# Designing a minibinder for a Skermanella DsrE family protein

Target, a DsrE family protein from Skermanella: MGPAVRRLAAALVLAGAAFGGAGHSPASADTVLASPEPSPEAPRRLLLQLTSSDEKDINNLFYNAVNVQDFYGQDNAEVVIVAFGAGMQALYADVSPVAERVRSLMRYGVAFIGCANTMKTQNRTPADLIPGVEVVTAGVAEIVERQLAGWVYVRP

Starting binder: GLVRVRFYGILAVDEEGDNYELFAFVPESALEENAETGEDVEVEADVVVNMNADADDPDYVFIEVDLTINADGTLSLEADFEHDGDEYEIDETV

This is the structural model for those sequences.
Amino acid sequence: MGPAVRRLAAALVLAGAAFGGAGHSPASADTVLASPEPSPEAPRRLLLQLTSSDEKDINNLFYNAVNVQDFYGQDNAEVVIVAFGAGMQALYADVSPVAERVRSLMRYGVAFIGCANTMKTQNRTPADLIPGVEVVTAGVAEIVERQLAGWVYVRP
Amino acid sequence: GLVRVRFYGILAVDEEGDNYELFAFVPESALEENAETGEDVEVEADVVVNMNADADDPDYVFIEVDLTINADGTLSLEADFEHDGDEYEIDETV
């Protein structure tokens, strides 16, 4: 006898994505958008901090990145994840427990930025990174400067 | 390349009565091909599953599913995956 398998019975949710996909205005009694509303020319700009090596924390962060893209629309939201400290583990191609998820999110337009100072401390080089990951000297400084430039910082 | 996706929300339940939330990322190009041709379109799609949908402490798992956009516009999802030592199976049309 094989191991027990949990079988999922599923149904599509009538509200939400079934009505034309990501980026539509929220339903009534939902979040009220600040003026001016986001557009491809002036998107919402979200900055997320990744400092955990725990896969559950990483997946929660990644879900929130995509949830924001779905809410505003991929063209109306600019999402950047800045990793440093323990969070750099997610970005090293050889050890990341989430490497394919990082690649997928990049395909969906999420940018990943690594911290060179963390990599130096961890005896890593840019060659160790998942292709497409950008590098800055200090991750925390990137977060500071982006907030001063008008990005909204969230740590889920 | 940006891949443009349509986000589908799907509720699921297992035989024990536990609830799951699935969020499927369906390439818009596949939806367009299905609409233009009227034929089944098969893709490999990313899905996020909240394995702990009944509680306030979500547990998200990212999986890949074999997804068919059927000629009638329904979605068929087929996947097997493991989480925390348990095995799960999806073979559903929504």

Every structure and binding change here is a computational prediction, not an observation.

## Step 1

Problem: What does the binder mutation D14S do?

Solution: Predicted affinity falls sharply. D14 packs against target R6 and forms a salt bridge with it, which neutral serine cannot do. The variant has no reliable pose, suggesting that the charge pair matters.

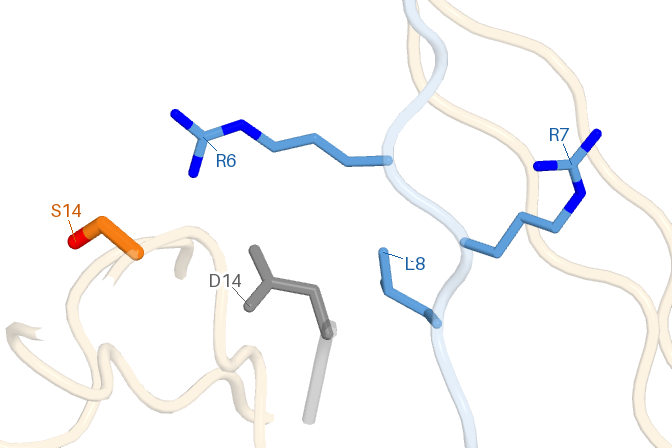
D14S overlaid on the earlier pose near target R6, R7 and L8, with the old side chain gray, the new one orange and target residues blue. Each close-up shows one of several predicted models, with close polar atoms joined by dashes; the description keeps to bonds found in a majority of the models.

## Step 2

Problem: How does Y8R fare?

Solution: It scores far below the incumbent, still the starting design. Binder Y8, in the first strand, rests on target L12. Charged arginine may suit that greasy neighbor poorly, though the model cannot place the variant confidently.

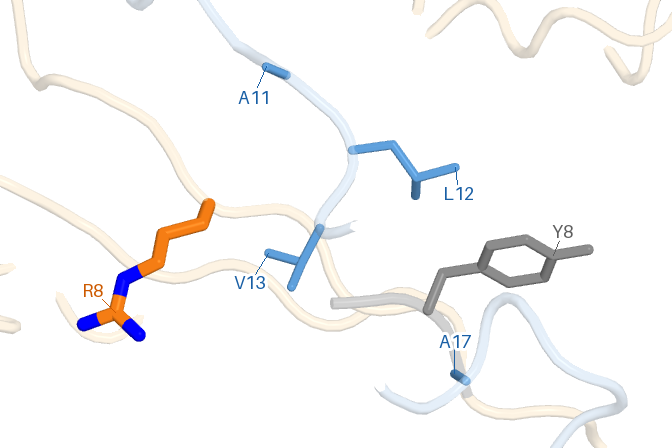
Y8R overlaid on the earlier pose near target L12 and V13.

## Step 3

Problem: What about D14E+D59E?

Solution: Predicted binding is much weaker, with no dependable pose. Binder D14 pairs with target R6, and loop residue D59 lies against target K56. Both mutations keep the charge but add length, so reach may matter at either site.

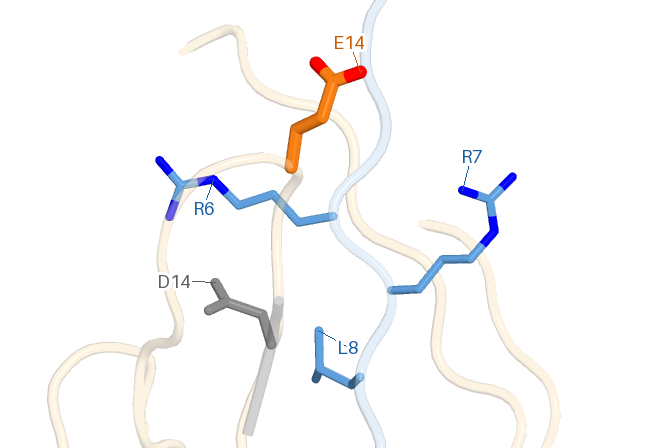
D14E overlaid on the earlier pose near target R6, R7 and L8.

## Step 4

Problem: What follows from R4Q+Y60V?

Solution: The pair is computed to be strongly unfavorable. Binder position 4 gives up its salt bridge to target D75. In the fourth strand, V60 keeps tyrosine's contact with target Y63 but loses N59 and N60. Either loss could outweigh the new packing nearby.

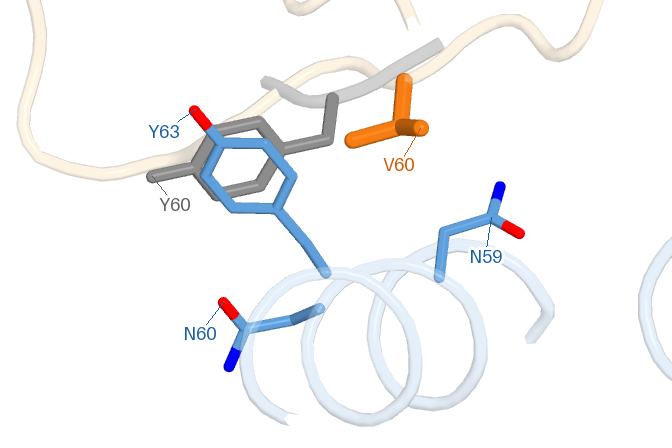
Y60V beside target N59, N60 and Y63.

## Step 5

Problem: Where does E15P land?

Solution: It scores far below the incumbent. Binder E15, in a loop, only grazes target R7, so contacts explain little. Proline may distort the backbone beside D14, but the resulting pose is uncertain.

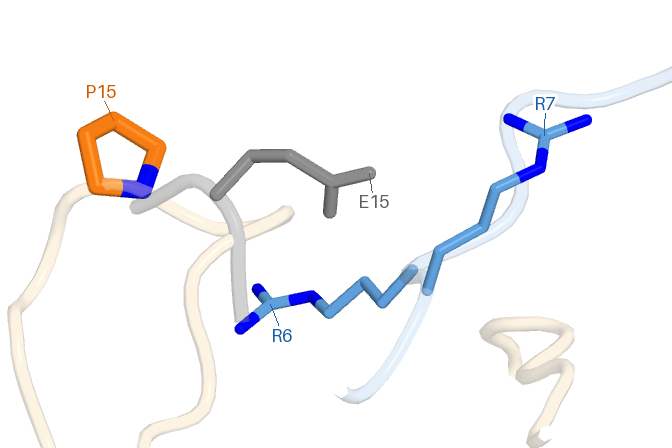
E15P overlaid on the earlier pose near target R6 and R7.

## Step 6

Problem: How does I10L+F25Y compare?

Solution: Predicted affinity falls steeply. Binder L10 packs on target A11 and L12, which isoleucine merely brushes, and Y25 keeps phenylalanine's contacts with target V66 and Y108. However, binder A12 and Y88 lose target L8, hinting at a disturbed strand interface.

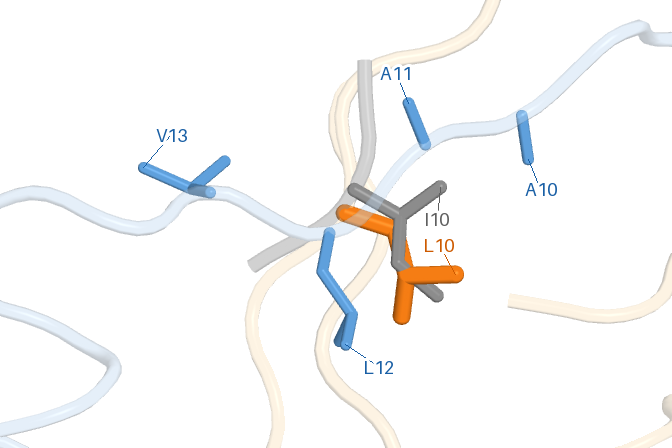
I10L beside target A10, A11, L12 and V13.

## Step 7

Problem: What happens with V5L+E15Y?

Solution: The pair scores far below the incumbent and yields no trustworthy pose. Binder V5 packs on target Y108 and hydrogen-bonds through its backbone to Q74, while E15 hardly reaches the target. Leucine favors strands less than valine does, but either mutation could be responsible.

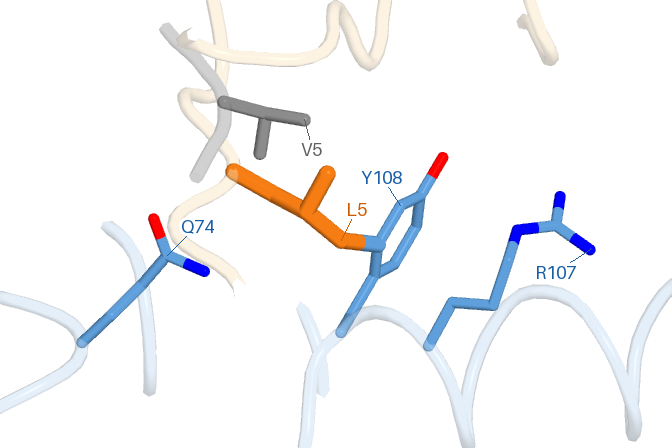
V5L beside target Q74, R107 and Y108.

## Step 8

Problem: And Y20L+F25V?

Solution: Predicted binding is far weaker. In the binder's second strand, Y20 covers target L8, and F25 meets target V66 and Y108. The smaller replacements may leave gaps, though no reliable pose confirms this.

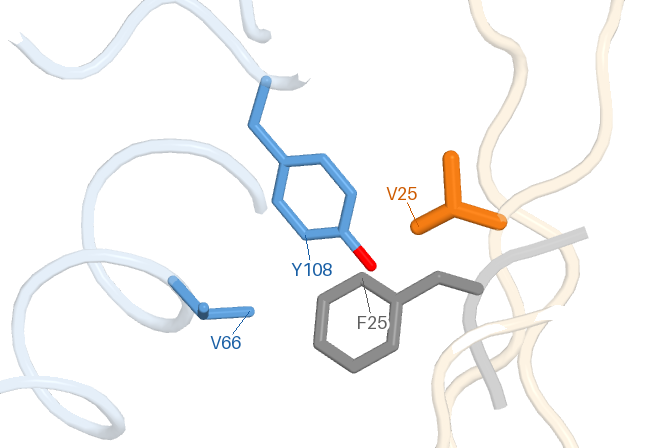
F25V beside target V66 and Y108.

## Step 9

Problem: What does R6N+F62Y do?

Solution: It is computed to be very unfavorable, and its placement is uncertain. Binder R6 has no stable target contact, whereas binder F62 nestles against target N59, F62 and R101. An added hydroxyl might fit poorly there, but R6N could also contribute.

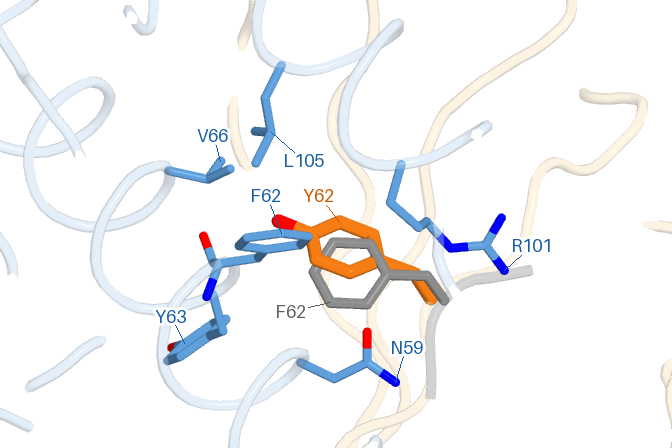
Binder F62Y among target N59, F62, Y63 and R101.

## Step 10

Problem: How does F7N perform?

Solution: It scores about level with the incumbent, which stays. Binder F7 packs on target V66 and D70. Asparagine loses V66 but hydrogen-bonds to D70, and its backbone pairs with target G16. Polar bonding seems to compensate for lost packing.

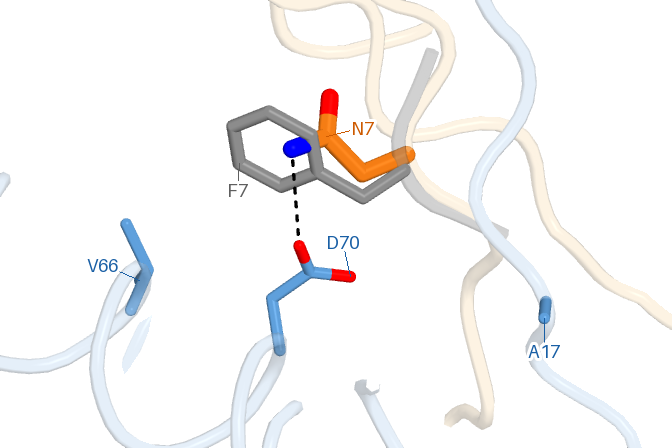
F7N beside target A17, V66 and D70.

## Step 11

Problem: What comes of A12P?

Solution: Predicted affinity falls drastically, leaving no convincing pose. Binder A12 touches target L8 and A10, between binder residues whose backbones pair with the target strand. Proline lacks an amide hydrogen and probably disrupts that sheet.

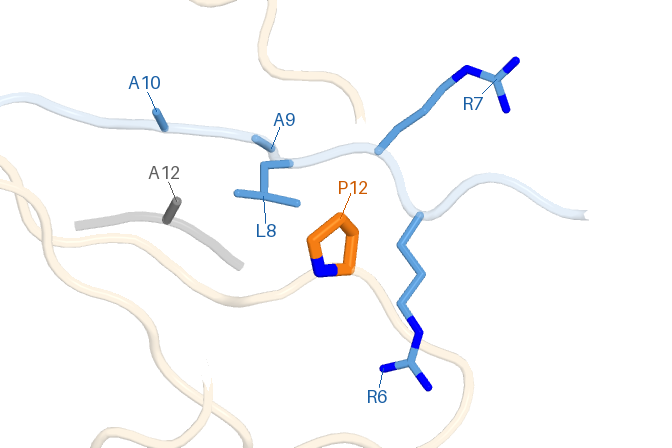
A12P overlaid on the earlier pose near target L8, A9 and A10.

## Step 12

Problem: What about F62Q?

Solution: It scores far below the incumbent. Polar glutamine replaces the binder ring that packs on target N59, F62 and R101, and the model finds no settled pose. This lone mutation suggests that the pocket prefers a nonpolar ring.

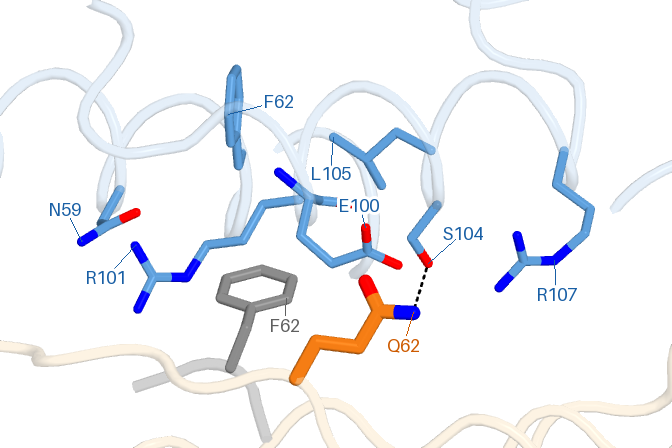
Binder F62Q among target N59, F62, R101 and L105.

## Step 13

Problem: How does R6H+D59W fare?

Solution: Predicted binding is much weaker, without a credible pose. Binder R6 has no lasting target partner to lose, while D59W puts a bulky neutral ring where an acid meets target K56. That mismatch is plausible but not isolated.

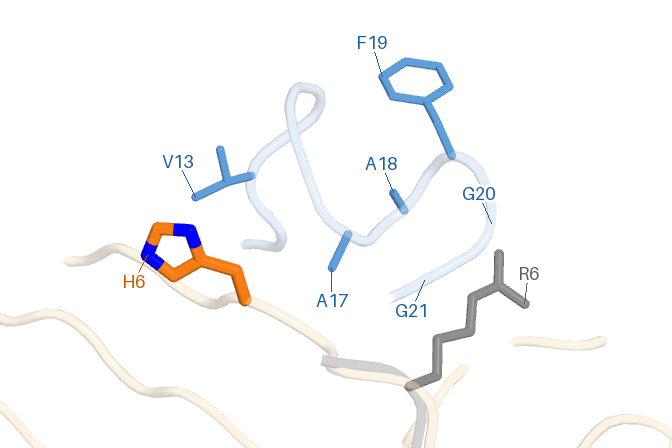
R6H overlaid on the earlier pose near target V13, A17 and F19.

## Step 14

Problem: What does I10V do?

Solution: It is computed to be strongly unfavorable. Binder I10 skims target A10 through V13, and valine only skims F19. Elsewhere, binder E89 loses its salt bridge to target R7, and binder Y8 leaves target L12. The cost seems indirect, perhaps from shifted strands.

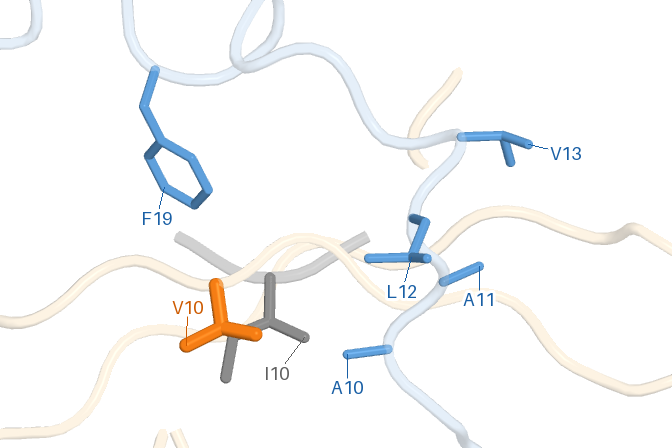
I10V beside target A10 through V13 and F19.

## Step 15

Problem: Where does F25M land?

Solution: Predicted affinity rises, and F25M becomes the incumbent. Methionine keeps the contacts with target V66 and Y108, while binder F7 gains packing on target Q69. A long, flexible, nonpolar side chain may settle against these helices more easily than a rigid ring.

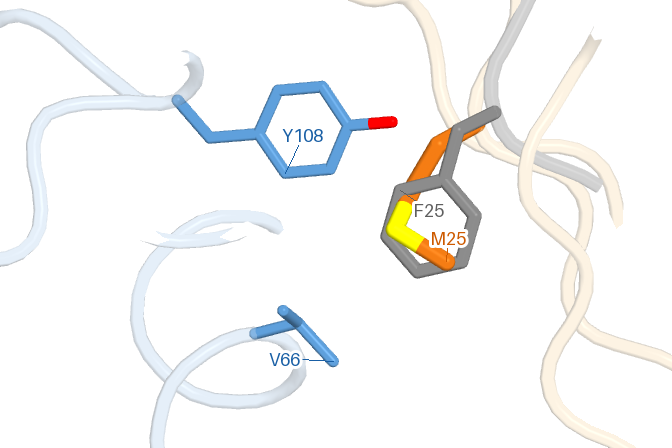
F25M beside target V66 and Y108.

## Step 16

Problem: What happens when Y20F+Y60K is added?

Solution: The variant scores below the incumbent and is dropped. Binder F20 still covers target L8. K60 retains the backbone bond to target N59 and packing on Y63, but loses packing on N59 and N60. That may outweigh a new salt bridge from binder D59 to target K56, though Y20F could share the cost.

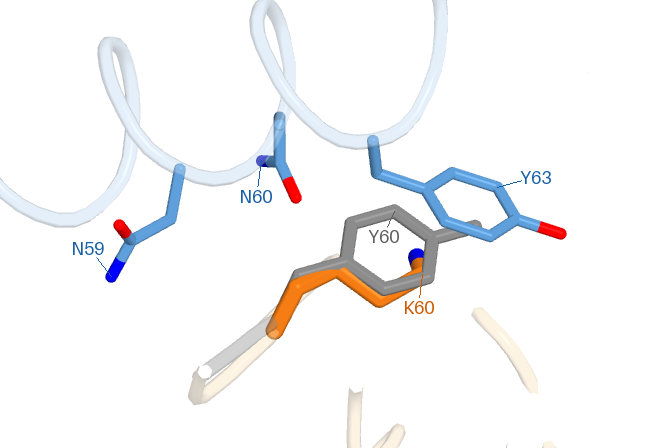
Y60K beside target N59, N60 and Y63.

## Step 17

Problem: How does F23M+E92F compare?

Solution: Predicted binding is stronger, so both mutations are kept. Binder M23 holds target Y63 and trades F19 for N67. In the sixth strand, F92 loses glutamate's hydrogen bond to the target A10 backbone but still covers L8, A9 and A10, a nonpolar stretch that plausibly suits a ring. Neither mutation can be credited alone.

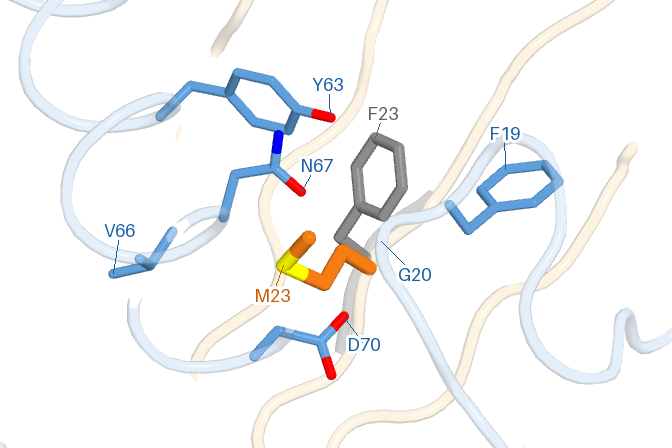
F23M near target F19, Y63, V66 and N67.

## What this target wants

The best design carries F23M+F25M+E92F and scores far above the start.

Final binder: GLVRVRFYGILAVDEEGDNYELMAMVPESALEENAETGEDVEVEADVVVNMNADADDPDYVFIEVDLTINADGTLSLEADFEHDGDEYEIDFTV

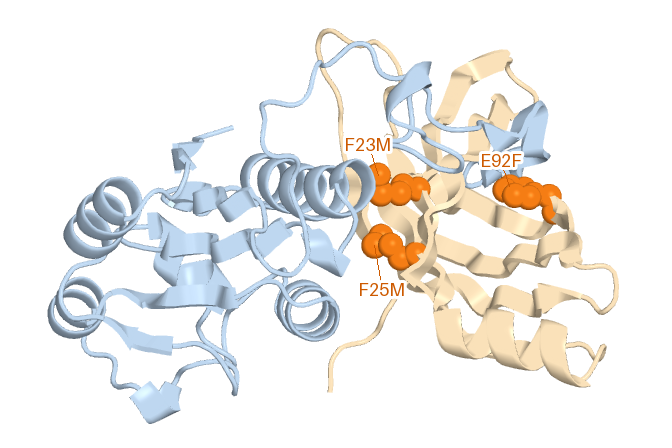
The final complex, with the target pale blue, the binder pale orange and the mutated side chains as orange spheres.

The predictions favor a binder whose first and sixth strands pair backbone to backbone with the target's N-terminal strand. Binder Y20, I90 and F92 cover target L8, while the acids D14, D18 and E89 meet target R6 and R7.

Against the target's helices, they favor flexible nonpolar side chains: methionine at binder position 25 for V66 and Y108 and, less certainly, at 23 for Y63 and N67. Phenylalanine is preferred at binder position 62, and tyrosine appears best at 60. Position 7 accepts either a ring or asparagine beside target D70.

The same predictions argue against proline at binder positions 12 and 15, serine at 14, arginine at 8, glutamine at 62 and trimming I10 to valine.